A glutamate sits in a helix at one patch of a winged helix-turn-helix domain-containing protein from Providencia, in a site that also takes in strands and loops. A nanobody was modelled against this target, one change at a time. All structures and outcomes here came from computation, and none was measured in the lab.

Target sequence: MSKIQQVIFDDTILYDKESAKIINLLNTNEVATLTVPANECLSIVLKNSPEVTTQKQLFHEVWEAHGIPINSNTFYQNISIIRKAFKQLGYTPDVLITIPRRGIVISKNIDIKKVKNHHLSEKNHWQLSKNH

Starting nanobody: DVQLVESGGGLVQPGGSLRLSCAASESNFEDYIMAWYRQGPGEQRELVAVILPDGRAHYADSVKGRFTISRDNAKNMVYLLMSNLRPEDTAVYYCNRLLYGPWGQGTQVTVSS

Computed backbone of the complex, before any changes:
């Protein structure tokens, strides 16, 4: 099973999970960086798309499974971080749709293309992790 | 370690052309978003061009219309065709996977009369 590493939205915005960055492919100096929890939320919602990702799943996988308490206010702050990052890059469609009492889904009117950077069997480590 | 070997740089007059090559030794090359970066004297490294696995390309404003990035997935190669070169294009040019950390030695391009 491949991990989602990079996703392109409407051929204009690239999301990179590993660096937690989103980049404007039409003006590559425009980059936004997501917080760790926001990055994990977006990654999970993208993995589950087109299915709705429940708020319970996000609370568990991003926070509670790591021993970190979470409430709705902090959760929606992280959803807002994602929305603001896309808006900062001039991307006006709403990427995330909140479905009341169910969760978060990627808008079905947005073209997303998933791009793999690694195979599951990749064994090499790049030099930075050894010599930093 | 993944190896990226850039070549094709040199000294060229303003208005001239060069074709840079990048050879990758990565078995999964066809899955990667590849990029050319450059670093001028005293400058930070900047992204110049991006090419997706399917061949779609994106460019920095400063090089649009003059540079063309391309790839050959069968040979694990990325190319940068540079046309109408200007003195401000003088830099060491680096090839890498987009947003990946380790860098090769690069290839020097010098545009001077």

Each round altered the best design so far, called the reference, and was compared with it. Numbering runs sequentially along each chain and follows no antibody scheme.

## Round 1: I33S

The binder's Ile33, in CDR1, became a small, polar serine. The starting design had no reliable pose, so the isoleucine's partners were unknown. The variant ranked worse. It could not be placed either, leaving no contacts to explain the drop.

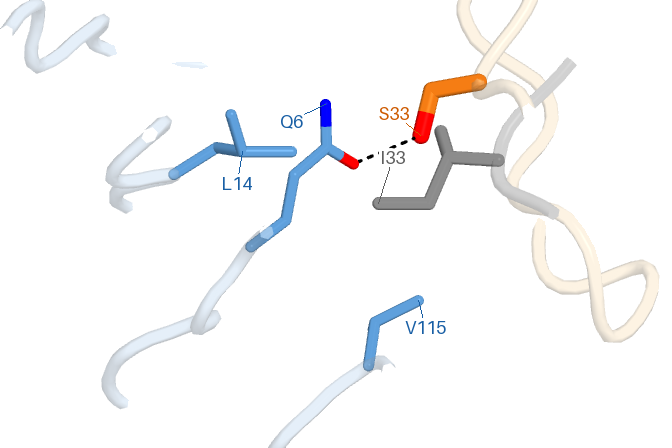
I33S near target Gln6, Leu14 and Val115, with the old side chain gray, the new one orange and target residues blue. Here and below, any dashes link polar atoms that lie close in one sampled model; the description keeps to bonds found in a majority of the models.

## Round 2: I33W

The same isoleucine was exchanged for a bulky tryptophan. This also ranked worse, with the pose still uncertain. Position 33 seemed to prefer a medium-sized hydrophobic side chain.

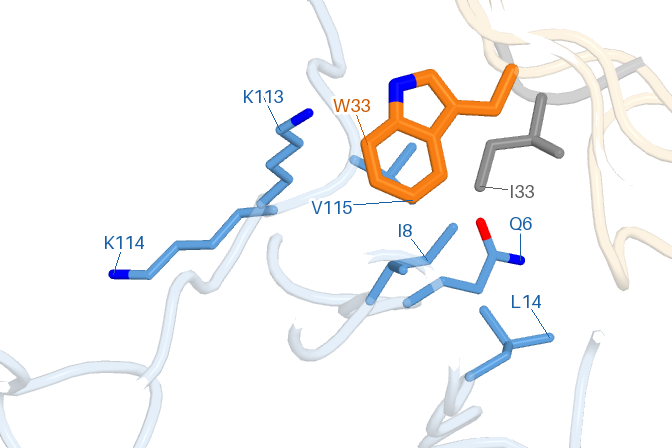
I33W with target Gln6, Ile8, Leu14 and Val115.

## Round 3: Y32F

Next door, Tyr32, also without known partners, lost its hydroxyl. The ranking hardly moved and no dependable pose emerged, so tyrosine stayed.

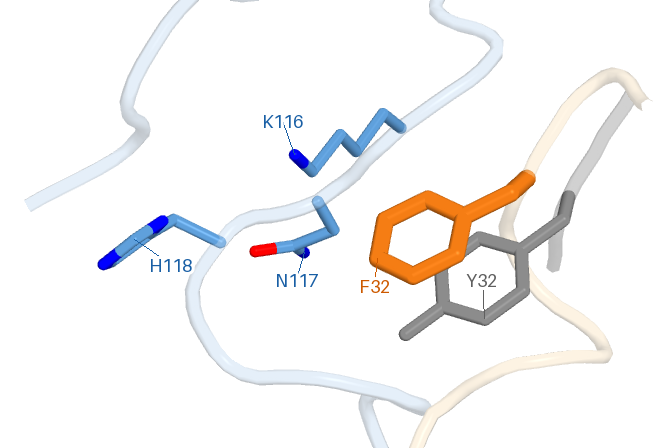
Y32F with target Lys116, Asn117 and His118.

## Round 4: P102D

In CDR3, aspartate replaced Pro102, whose contacts were likewise undefined. The design ranked about level with the reference and remained unplaced. Proline was retained.

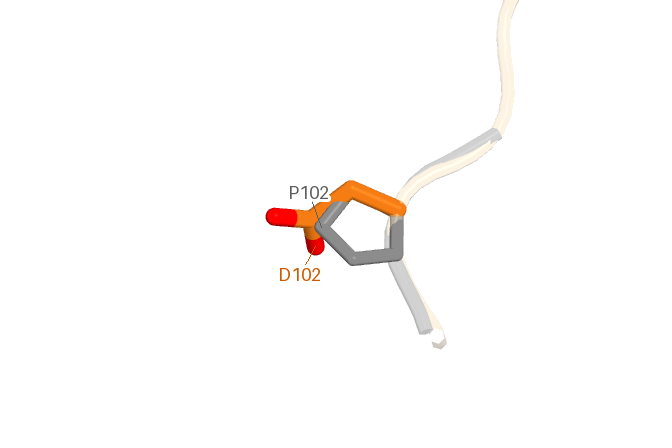
P102D, with the old binder laid onto the new pose and no target residue close enough to draw.

## Round 5: H58F

His58 in CDR2, with no assignable contacts, became phenylalanine. This design ranked far better and became the reference. A credible pose appeared, with Phe58 resting against Leu25 in a target loop. A nonpolar ring probably suited that leucine better than the polar histidine did.

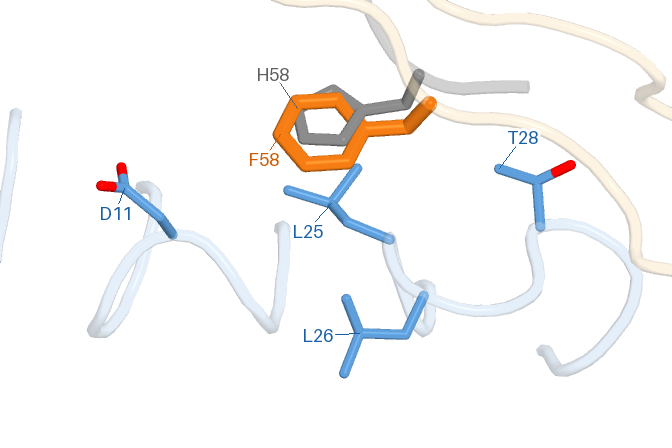
H58F with target Asp11, Leu25, Leu26 and Thr28.

## Round 6: F58I

Isoleucine took the place of the ring lying against target Leu25. The result ranked far worse, and the pose became uncertain again. Hydrophobicity alone was apparently not enough: the ring's reach or flat face seemed to matter.

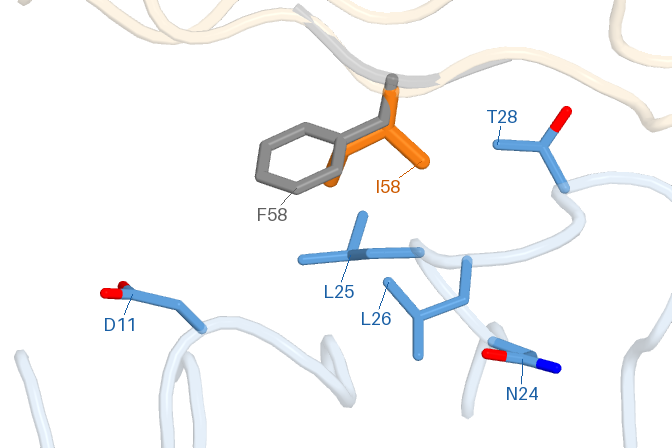
F58I laid onto the earlier design's pose, with target Asp11, Leu25, Leu26 and Thr28.

## Round 7: Y100V

Tyr100 in CDR3, which only grazed target Trp126, was shortened to valine. The variant ranked worse. Valine found no lasting partner, and the binder shifted: its Glu46 lost a hydrogen bond to target Asn29, and its Leu47 let go of target Ile23 and Thr28. Those indirect losses may explain the cost.

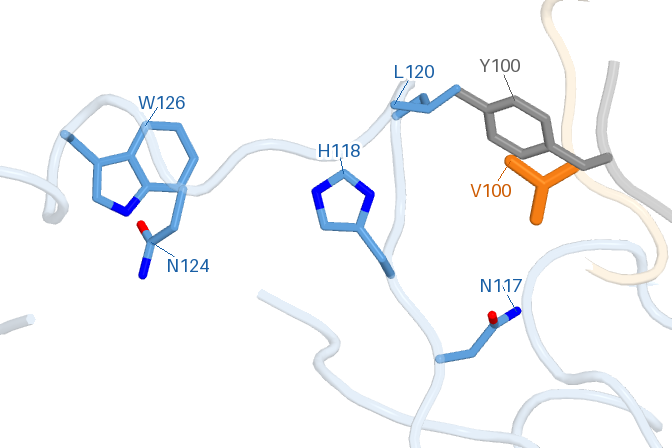
Y100V with target His118, Leu120, Asn124 and Trp126.

## Round 8: D31F

Asp31 in CDR1 lay against target His118 and hydrogen-bonded to it. With phenylalanine there, the design ranked worse. The ring met target Asn117 instead and could not replace the polar bond. Binder Ile33 gained contact with target Gln6, but that apparently did not offset the losses, including the backbone bond between binder Tyr59 and target Thr28.

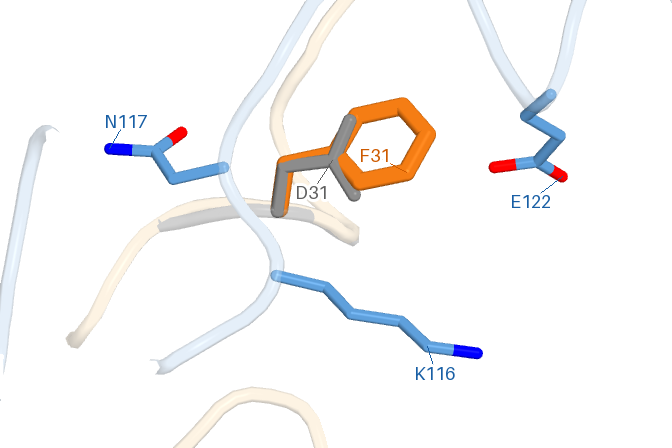
D31F with target Lys116, Asn117 and Glu122, the old binder laid onto the new pose.

## Round 9: Y32W

Tryptophan replaced binder Tyr32, which in the reference touched target His118 and hydrogen-bonded to its backbone. This ranked worse. The binder adopted a different pose in which Trp32 had no consistent contact, perhaps because the larger ring could not reproduce tyrosine's bonding geometry.

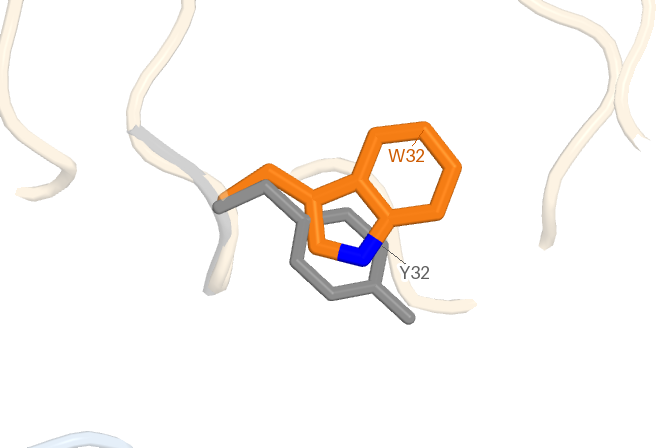
Y32W, with the old binder laid onto the new pose and no target residue near enough to show.

## Round 10: V50F

Val50 in CDR2, just brushing target Thr28, was enlarged to phenylalanine. The design ranked far worse. The new ring reached target Leu25, but the pose moved, and binder Glu46 and Leu47 lost the same contacts as in round 7. The added bulk probably pushed the framework out of place.

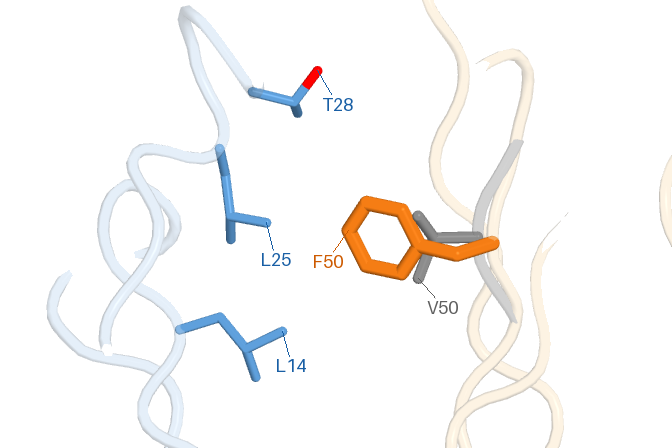
V50F with target Leu14, Leu25 and Thr28, the old binder laid onto the new pose.

## Round 11: L99F

Leu99 in CDR3 sat against target Asp16, Lys21 and Ile23, with its backbone hydrogen-bonded to target Trp126. Changing it to phenylalanine gave a design that ranked better, and this became the reference.

The ring kept those strand contacts and added target Val31, though the Trp126 bond went. As the pose shifted, binder Ile33 met target Gln6 and Leu14, and binder Phe58 reached target Leu26. Broader packing likely outweighed the Glu46 and Leu47 contacts, which the binder lost here too. Their loss alone therefore did not decide a round.

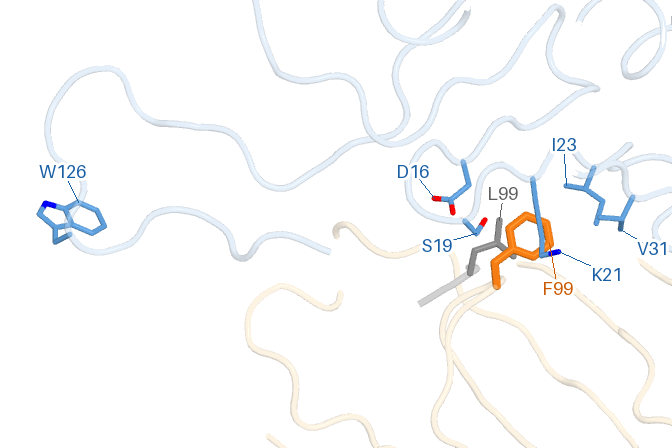
L99F with target Asp16, Lys21, Ile23, Val31 and Trp126.

## Round 12: P53R

Pro53 in CDR2, which leaned on target Val115, became arginine. The variant ranked far worse. Arginine still touched that valine, but the binder moved and its Ile33 no longer did. A compact, rigid proline may have held both residues in position.

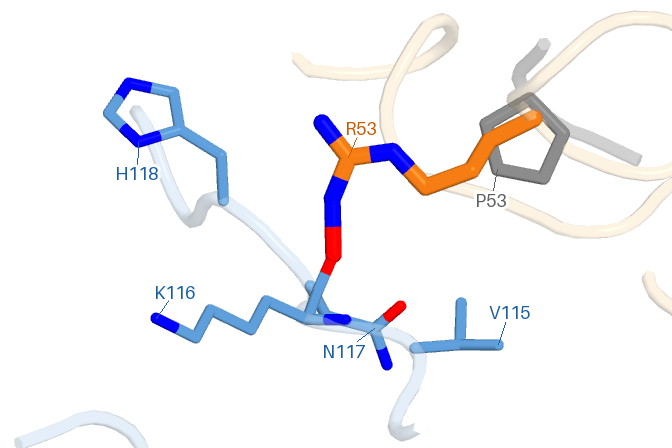
P53R with target Val115, Lys116, Asn117 and His118, the old binder laid onto the new pose.

## Round 13: Y100R

By now, binder Tyr100 touched target Glu18, the helix glutamate, and hydrogen-bonded to it. Arginine in its place ranked better and was carried forward.

Arg100 stayed against Glu18 and formed salt bridges with both it and target Asp16, a charge match that probably drove the gain. In the adjusted pose, binder Leu47 regained target Ile23, binder Val50 met target Thr28, and binder Tyr59 paired its backbone with that threonine's. Binder Phe58 gave up target Leu26.

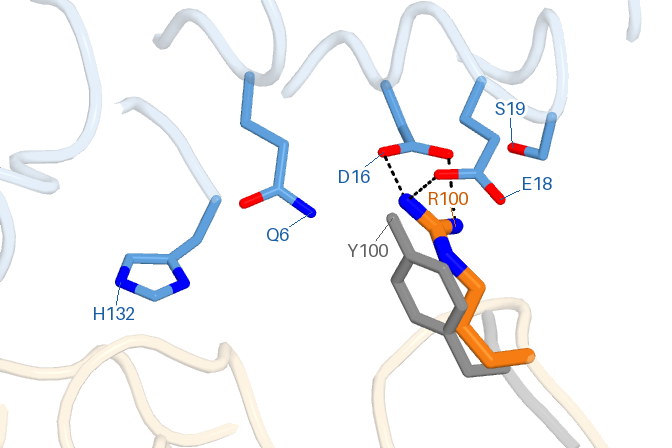
Y100R with target Gln6, Asp16, Glu18 and Ser19.

## Round 14: R100F

The arginine bridging target Asp16 and Glu18 was swapped for phenylalanine. This ranked worse. The ring lay against target Glu18 and Ser19 but offered no charge, and the contacts gained by binder Leu47, Val50 and Tyr59 disappeared. Binder Arg97 picked up a salt bridge to Glu18, apparently too little to compensate.

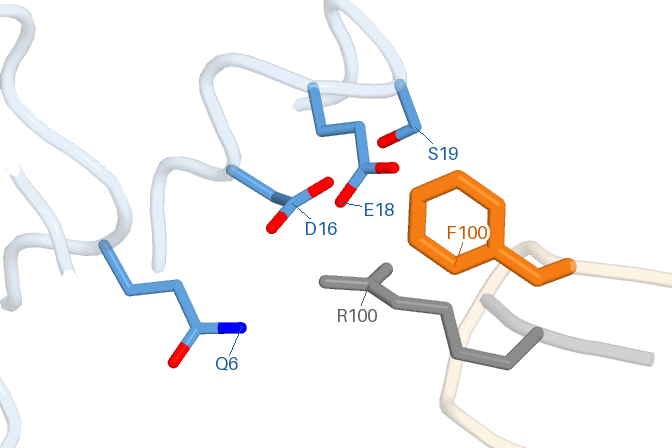
R100F with target Gln6, Asp16, Glu18 and Ser19.

## Round 15: I33F

Binder Ile33, now nestled among target Gln6, Leu14 and Val115, became phenylalanine. The design ranked far worse. The ring touched target Ile8 and Leu14, while binder Leu47, Val50 and Pro53 all lost packing. Together with the serine and tryptophan results, this suggested a spot sized for isoleucine.

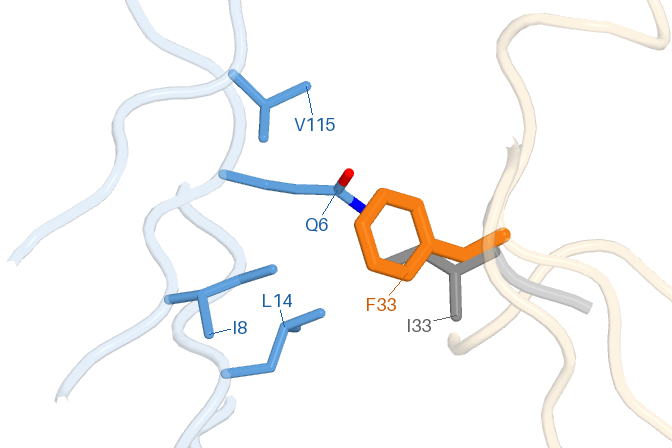
I33F with target Gln6, Ile8, Leu14 and Val115.

## Round 16: F58Y

Binder Phe58, still against target Leu25, gained a hydroxyl. The two designs ranked about the same, and the reference stood. Tyrosine made the same contact, consistent with the six-membered ring being the useful part.

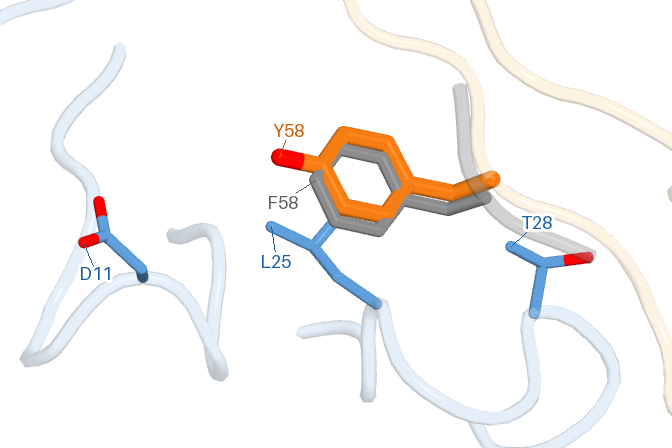
F58Y with target Asp11, Leu25 and Thr28.

## The resulting design

The best design carried H58F, L99F and Y100R. It ranked far better than the start and had a confidently predicted interface.

Final sequence: DVQLVESGGGLVQPGGSLRLSCAASESNFEDYIMAWYRQGPGEQRELVAVILPDGRAFYADSVKGRFTISRDNAKNMVYLLMSNLRPEDTAVYYCNRLFRGPWGQGTQVTVSS

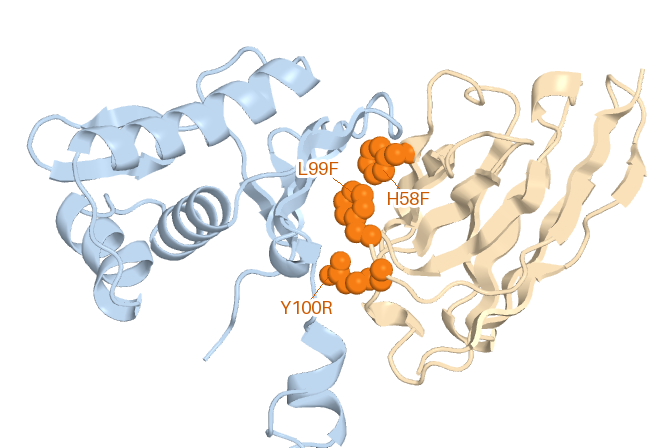
The whole final complex, with the target pale blue, the binder pale orange and the side chains that differ from the start as orange spheres.

## What this target wants

The predictions favored a phenylalanine or tyrosine at binder position 58, against target Leu25. In CDR3, they favored phenylalanine at 99, spread over target Asp16, Ser19, Lys21, Ile23 and Val31, followed by a positively charged arginine at 100 facing target Asp16 and Glu18.

Compact hydrophobic binder residues filled in around them: Ile33 on target Gln6, Leu14 and Val115, Val50 on target Thr28, and Pro53 on target Val115. Other modelled contacts came from positions that were never varied. These included packing by binder Leu47 and Leu98, a salt bridge from binder Arg56 to target Asp11, and hydrogen bonds from binder Tyr59, Ala60, Asp61 and Lys64 to the target loop spanning Leu26 to Thr28.

The predictions argued against extra bulk at binder positions 33, 50 and 53, serine at 33, histidine or isoleucine at 58, and an uncharged residue at 100. In an earlier pose, they also disfavored trading the hydrogen bonds of binder Asp31 and Tyr32 for larger aromatic side chains. Added rings helped at 58 and 99, where the target appeared to offer both room and nonpolar surface.